The target is the stress-response A/B barrel domain-containing protein from Hymenochaetaceae.

Target sequence: MTIYHIVLIKFTSGATIGQKEAWKSGITSLSSSIPQIKEIVSGKKLPHVKDGGWDDGVIMKFDGEADLKVYQDAAPHREYQVATAEQTADKLIFDIEA

Starting binder, a nanobody numbered straight along its chain: QVQLQESGGGLVQAGGSLRLSCAASGRTISDYLMGWFRQAPGKEREFVATVGWSGSTKVYADFVKGRFTLSRDNAKNMVYLQMNSLKPEDTAVYYCGALTLPIPFRDGKSYDYWGQGTQVTVSS

Predicted structure:
Amino acid sequence: MTIYHIVLIKFTSGATIGQKEAWKSGITSLSSSIPQIKEIVSGKKLPHVKDGGWDDGVIMKFDGEADLKVYQDAAPHREYQVATAEQTADKLIFDIEA
Amino acid sequence: QVQLQESGGGLVQAGGSLRLSCAASGRTISDYLMGWFRQAPGKEREFVATVGWSGSTKVYADFVKGRFTLSRDNAKNMVYLQMNSLKPEDTAVYYCGALTLPIPFRDGKSYDYWGQGTQVTVSS
């Protein structure tokens, strides 16, 4: 069963273009250091009247909840969170098993 | 495309202080995560500290133990490392680095640009 780990972000009002780009490039780069990440789906956020004001997002795939937990506890992931905290106003995590 | 130049190194007695500066040109440092590394003779370059884009996020190596303070001034295109309570073990060439990806910021191999380094020598 595949875990679809959905992450949405609201950036701080002062976040620079570089900080917004680093959020996405940083999370996509995690697959090179965390083999439990099977796929990362990222791209251009499309505007929608019902998007809740979320600015961007990614979908990450894992082979199961155990691999998701390894990712969540991994040092590269925690380092990524430290590095991108200052541009993060809010996050939504929404996981689906299919 | 960003050029980095460190300054402020020198000879100091144990317990003393130095303030290192990293001047950037070519591009604004506001687009980069900025770090300091050091390298003693015969050793690999090791992580000292990193500061986030705004200057509010700062991460230090464990050996710093509150002795160093990292800051950045994006308007002046400068990064600073205030080093207090210096020990002979702090003797090294100190390098300023710029990183476009946010991770791994503790790994010197990930940094895209480097200065030439400034020598810090702490005598006992």
């Amino acid at each position: 069963m595949t875990i679809y780990h959905i992450v949405l972000i609201k950036f701080t009002s002062g976040a620079t273009i570089g900080q917004k780009e680093a959020w996405k490039s940083g999370i996509t780069s995690l697959s090179s250091s965390i083999p439990q990440i099977k796929e990362i789906v990222s791209g251009k956020k499309l505007p929608h009247v019902k998007d809740g004001g979320w600015d961007d997002g990614v979908i990450m795939k894992f082979d199961g909840e155990a691999d998701l937990k390894v990712y969540q506890d991994a040092a590269p992931h925690r380092e990524y969170q430290v590095a991108t905290a200052e541009q993060t106003a809010d996050k939504l995590i929404f996981d689906i098993e299919a | 495309q960003v050029q980095l130049q460190e300054s402020g190194g020198g000879l100091v007695q144990a317990g003393g202080s130095l303030r290192l500066s990293c001047a950037a040109s070519g591009r604004t440092i506001s687009d980069y995560l900025m770090g300091w590394f050091r390298q003693a003779p015969g050793k690999e370059r090791e992580f000292v500290a990193t500061v986030g884009w705004s200057g509010s996020t700062k991460v230090y190596a464990d050996f710093v133990k509150g002795r160093f303070t990292l800051s950045r001034d994006n308007a002046k295109n400068m990064v600073y490392l205030q080093m207090n309570s210096l020990k002979p073990e702090d003797t090294a060439v100190y390098y300023c680095g710029a990183l476009t990806l946010p991770i791994p910021f503790r790994d010197g191999k990930s940094y895209d640009y480097w200065g030439q380094g400034t020598q810090v020598t702490v005598s006992s």

The structures and binding effects described here are all computed; plausible as they may be, none has been measured.

The T57I/R106L variant, built on the starting design, was predicted to bind the target less tightly than that design, which therefore stayed in place. In the binder's CDR2, T57 had touched the target's V82 and hydrogen-bonded to its E86. In CDR3, R106 had formed a salt bridge with the target's E79, along with a backbone hydrogen bond. The model could not place either new side chain reliably. A likely reason is that isoleucine and leucine, both uncharged and nonpolar, cannot replace those polar links to two acidic residues. The two replacements came together, so their shares are unknown.

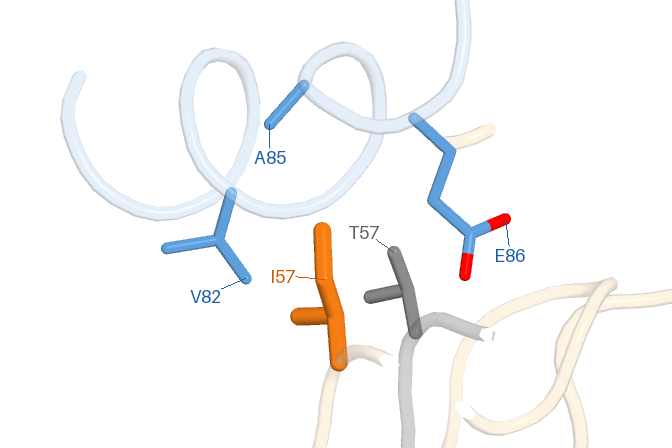
Close-up of T57I, with the old side chain in gray, the new one in orange and the target's V82, A85 and E86 in blue. Each close-up shows one of several predicted models, with close polar atoms joined by dashes; some don't hold up in repeat predictions, and the text doesn't count them.

The next step assessed S30R/S54T for binding to the target; the variant was predicted to bind far more strongly than the starting design, and became the best design so far. In CDR1, S30 had made only slight contact with the target's T16. R30 lay against T16 and added a backbone hydrogen bond to Q19. In CDR2, T54 kept both of S54's hydrogen bonds to the target's E86, one from the backbone and one from the side chain, and also rested against that residue. Nearby, the binder's D31 gained a hydrogen bond to T16 and contact with G18, while L33 reached A83. The larger side chains at 30 and 54 probably helped by covering more of the target, though the gain cannot be divided between them.

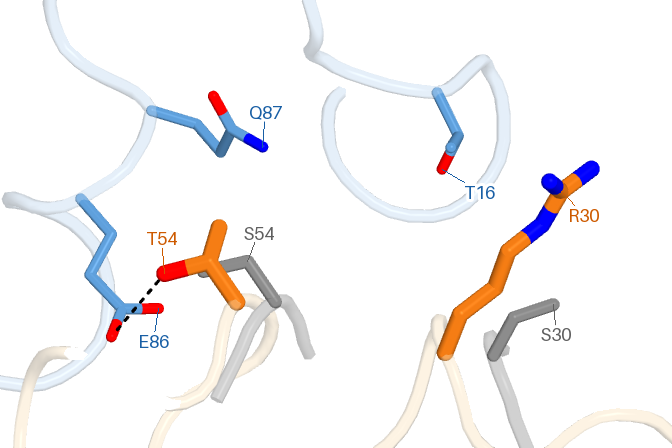
Close-up of S30R and S54T beside the target's T16, E86 and Q87.

With T54H/P102R/R106H, the predicted interaction was severely undermined, and the best design so far was kept. The binder's T54 had held the target's E86, P102 had sat among A22, G26, Y80 and T84, and R106 had paired with E79. None of the three new side chains had a dependable position in the model. Arginine is long and charged where proline was compact and nonpolar, which may have suited that patch poorly. With three replacements at once, the blame cannot be assigned.

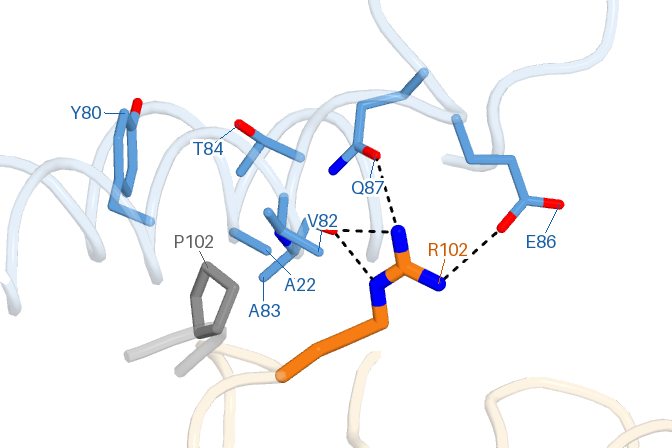
Close-up of P102R with the target's A22, Y80, V82, A83, T84, E86 and Q87.

The R30A/T100V/P104R variant was predicted to bind the target far less tightly than the best design so far, so it was not carried forward. Here the model showed a different pose. A30 lost R30's contact with the target's T16 and its backbone hydrogen bond to Q19, and V100 had no lasting contact. R104, in CDR3, instead reached the target's T12 and E86 and made backbone hydrogen bonds with A85 and T88. New contacts did not rescue the variant, perhaps because they belonged to a different, less favorable placement. Which replacement caused the shift is unclear.

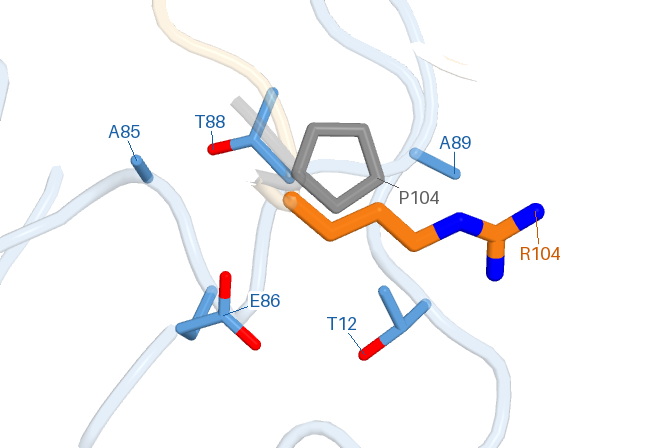
Close-up of P104R, with the old binder laid onto the new pose, and the target's T12, A85, E86, T88 and A89.

G52N/G55N/I103V was likewise assessed for binding to the target; the variant was predicted to bind far less strongly than the best design so far, which remained the parent. G52 and G55, both in CDR2, had only brushed the target's E86, whereas I103 in CDR3 had lain against L30, E79 and Y80. The new side chains could not be placed with confidence. Asparagine is bulkier than glycine, so crowding near E86 is one possible reason, but the step did not separate the glycine changes from I103V.

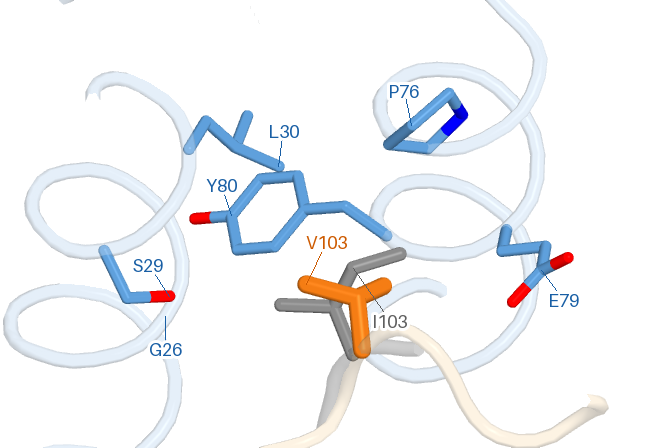
Close-up of I103V with the target's G26, S29, L30, P76, E79 and Y80.

With W53L/T54S/P102L, the predicted interaction was again severely undermined, and the parent did not change. The binder's W53 had covered the target's Q19, A22, T84 and Q87 while its backbone hydrogen-bonded to E86. T54 had also held E86, and P102 had filled the patch around A22, G26, Y80 and T84. No trustworthy arrangement emerged for the replacements. Leucine is smaller than tryptophan and lacks its aromatic ring, a plausible handicap on that broad surface, though three changes were mixed here.

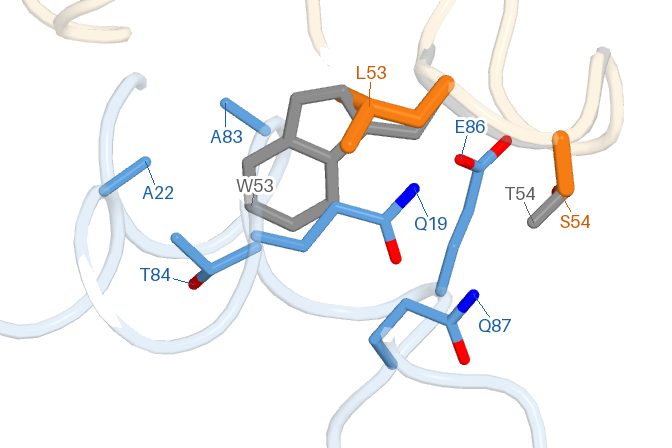
Close-up of W53L and T54S, laid onto the earlier design's pose, with the target's Q19, A22, A83, T84, E86 and Q87.

The G55S/F105I variant was predicted to bind the target far less tightly than the best design so far, and was set aside. G55 had made little contact with the target's E86. F105, in CDR3, had pressed against E79, V82 and A83 and made a backbone hydrogen bond to E79. Neither new residue settled convincingly. Isoleucine is nonpolar like phenylalanine but has no aromatic ring, so greasiness alone may not be enough at 105; the accompanying G55S keeps that uncertain.

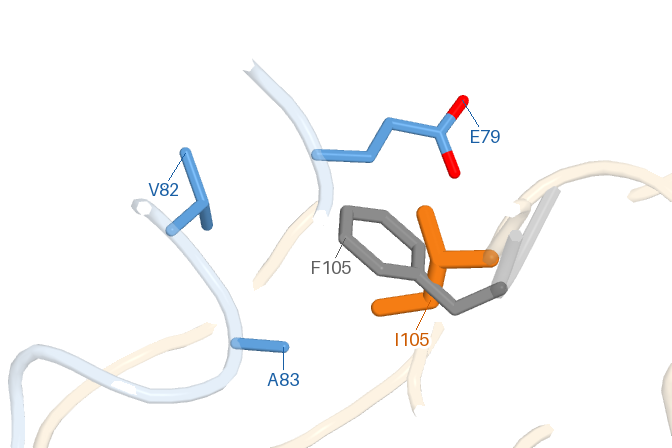
Close-up of F105I, laid onto the earlier design's pose, with the target's E79, V82 and A83.

W53L/T54S, now without P102L, was assessed for binding to the target; the variant was predicted to bind far less strongly than the best design so far, which was retained. The contacts at stake were W53's broad cover over Q19, A22, T84 and Q87, and the links from both binder residues to E86. Again the model gave no dependable placement. The large loss therefore did not require P102L. Serine had made both hydrogen bonds to E86 in the starting design, so W53L looks the likelier burden, but the pair was never split.

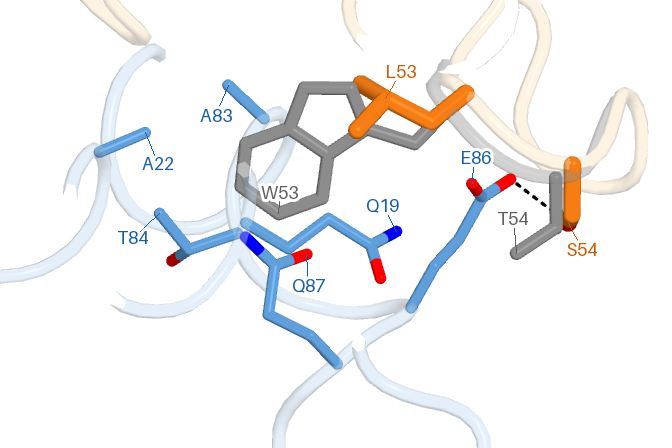
Close-up of W53L and T54S with the target's Q19, A22, A83, T84, E86 and Q87.

With T57G/T100S/I103A, the predicted interaction was severely undermined, leaving the best design so far unchanged. T57 had both backbone and side-chain hydrogen bonds to the target's E86, T100 only grazed A22, and I103 covered L30, E79 and Y80. The altered residues had no reliable positions. Glycine has no side chain to hydrogen-bond with E86, and alanine offers less nonpolar surface than isoleucine; either could have contributed.

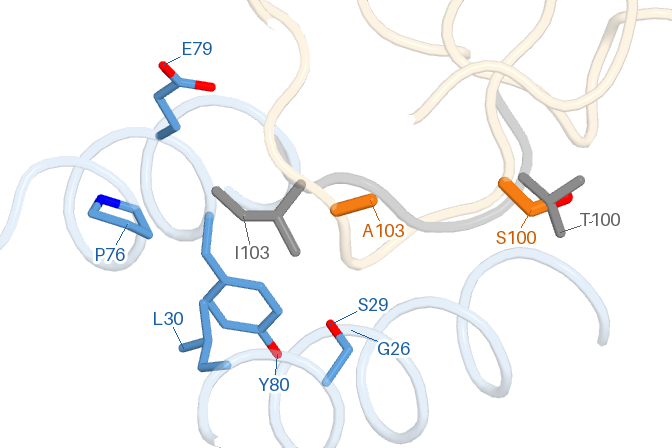
Close-up of T100S and I103A, laid onto the earlier design's pose, with the target's G26, S29, L30, P76, E79 and Y80.

The S56M/T57Y variant was predicted to bind the target far less tightly than the best design so far, and went no further. Both original CDR2 residues had hydrogen-bonded to the target's E86 through backbone and side chain alike. Their substitutes could not be positioned with confidence. Size is a reasonable suspect, since methionine and tyrosine are both much larger than the residues they replaced. The step does not show which mattered more.

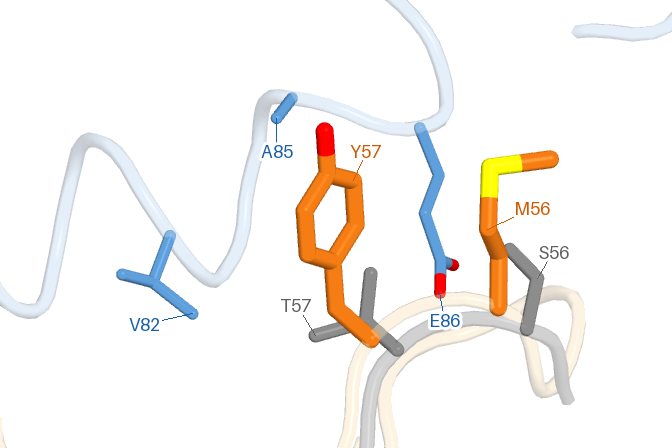
Close-up of S56M and T57Y with the target's V82, A85 and E86.

G55Y/F105R was assessed for binding to the target; the variant was predicted to bind far less strongly than the best design so far, so the parent stayed. Y55 put a large ring where glycine had lightly touched the target's E86, and R105 put a charge where phenylalanine had met E79, V82 and A83. Neither was placed reliably. A charged side chain is probably a poor match for V82 and A83, even with acidic E79 nearby, but G55Y may share the blame.

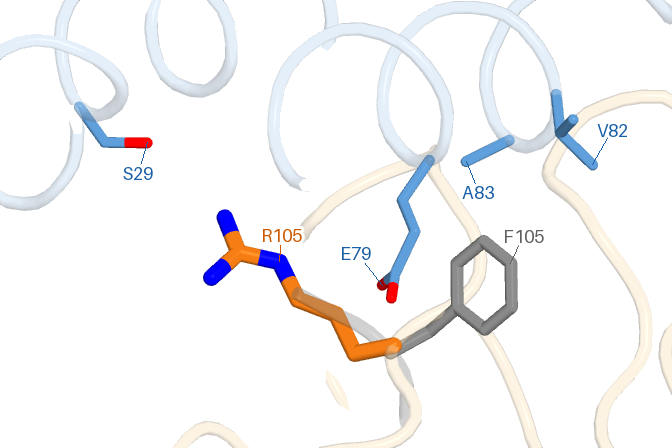
Close-up of F105R, laid onto the earlier design's pose, with the target's S29, E79, V82 and A83.

With G52H/P102I, the predicted interaction was severely undermined, and the replacements were dropped. G52 had scarcely met the target's E86; P102 had fitted among A22, G26, Y80 and T84. The model was unsure where either new residue belonged. Isoleucine is nonpolar, as proline is, so polarity alone does not explain the result, and G52H was changed alongside it.

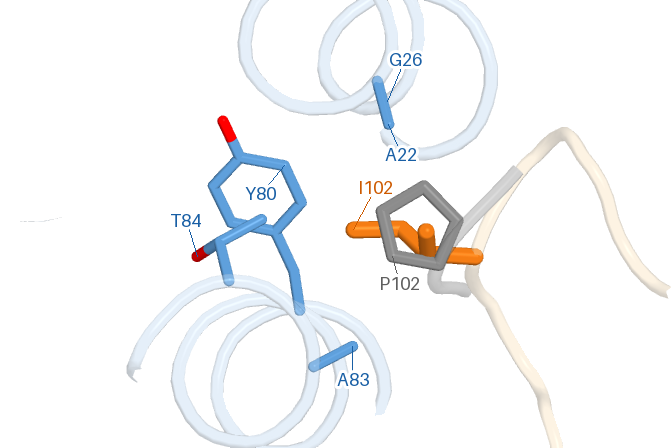
Close-up of P102I with the target's A22, G26, Y80, A83 and T84.

The T54N/P102L variant was predicted to bind the target far less tightly than the best design so far, which again stood. T54 had touched and hydrogen-bonded to the target's E86, while P102 occupied the A22, G26, Y80 and T84 patch. Neither substitute found a credible position. Asparagine is polar too, so polarity at 54 was evidently not sufficient in this combination. The contacts do not reveal which replacement did the damage.

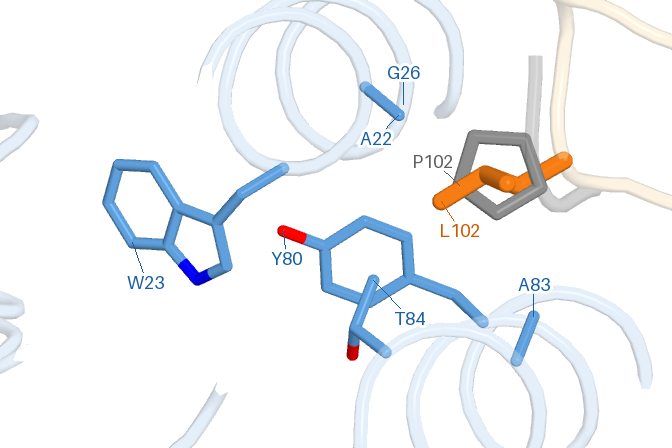
Close-up of P102L with the target's A22, W23, G26, Y80, A83 and T84.

R30K/W53Y was assessed for binding to the target; the variant was predicted to bind more strongly than the best design so far, and replaced it. K30 kept contact with the target's T16 but lost the backbone hydrogen bond to Q19. Y53 kept Q19, Q87 and the backbone bond to E86 but gave up A22 and T84. Elsewhere, D31's side chain gained a hydrogen bond to the backbone of G18 and L101 reached S29, while P102 lost Y80 and T84. These mixed changes do not clearly explain the improvement.

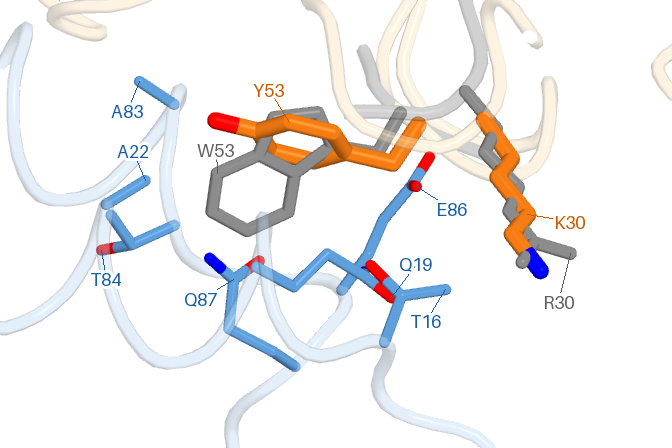
Close-up of R30K and W53Y with the target's T16, Q19, A22, A83, T84, E86 and Q87.

With Y53W/I103V/P104G, the predicted interaction was reinforced, and this variant became the best design so far. W53 regained the target's A22 and T84, P102 regained Y80 and T84, and K30 regained its backbone bond to Q19. V103 touched G26, L30 and Y80 but no longer E79; G104, like P104, stayed marginal. In exchange, D31's bond to G18, L101's contact with S29 and R106's backbone bond to E79 disappeared, though R106 kept its salt bridge. The wider aromatic surface of tryptophan may have helped, but the three replacements were not separated.

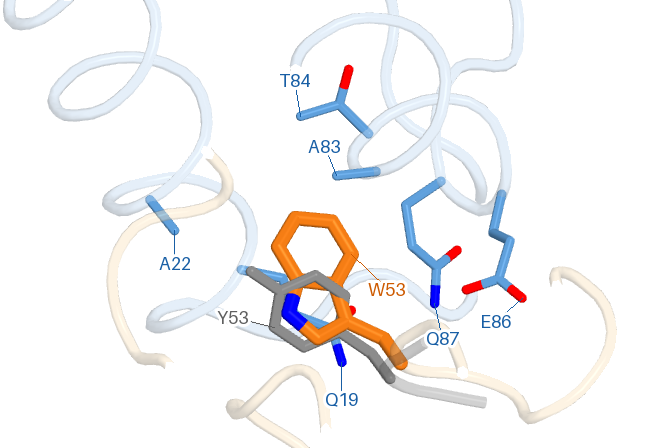
Close-up of Y53W with the target's Q19, A22, A83, T84, E86 and Q87.

The T100Y/L101Y variant was predicted to bind the target far less tightly than the best design so far, and was not kept. T100 had hardly met the target's A22, and L101 had rested against S25 and G26. The two tyrosines had no secure placement. Two bulky rings side by side may have been too much for this part of CDR3, though either alone might behave differently.

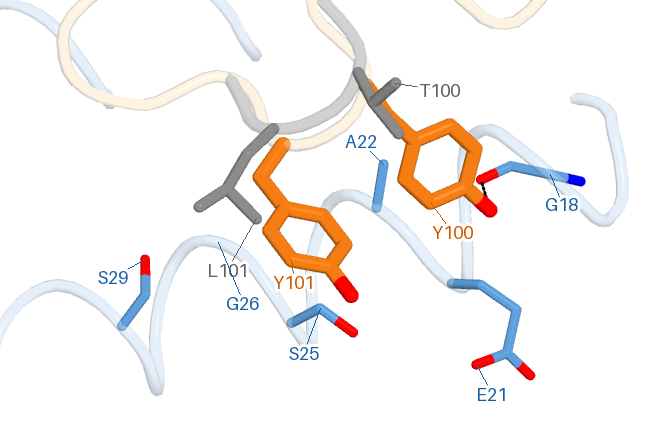
Close-up of T100Y and L101Y with the target's G18, E21, A22, S25, G26 and S29.

The overall best was thus the Y53W/I103V/P104G variant, predicted to bind far more strongly than the starting design. It differs from the start by S30K, S54T, I103V and P104G.

Final binder sequence: QVQLQESGGGLVQAGGSLRLSCAASGRTIKDYLMGWFRQAPGKEREFVATVGWTGSTKVYADFVKGRFTLSRDNAKNMVYLQMNSLKPEDTAVYYCGALTLPVGFRDGKSYDYWGQGTQVTVSS

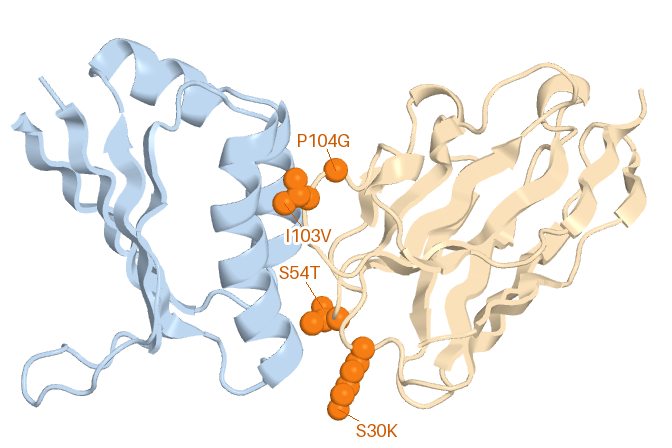
The whole final complex, with the target in pale blue, the binder in pale orange and the side chains that differ from the start as orange spheres.

For this target, the predictions favor a binder that holds two acidic residues, E86 and E79, and covers the small and nonpolar surface between and around them. Near E86, they favor compact, hydrogen-bonding residues: threonine at 54 and 57, serine at 56. Keep glycine at 52 and 55, since every variant that changed either lost heavily, always in company. At 53, tryptophan gives the broadest cover; tyrosine was workable, while leucine appeared only in losing combinations. At 30, a long, positively charged lysine or arginine suits the area near T16 and Q19.

In CDR3, keep arginine at 106 for E79, phenylalanine at 105 for V82 and A83, and proline at 102 for the patch around A22, G26, Y80 and T84. Valine or isoleucine can serve at 103, and leucine at 101 fits beside S25 and G26. Position 104 tolerated proline or glycine; arginine there accompanied a changed pose. Avoid added bulk around E86 and at 100 and 101, and charge at 102 or 105. These cautions remain provisional, because no replacement was ever tested alone.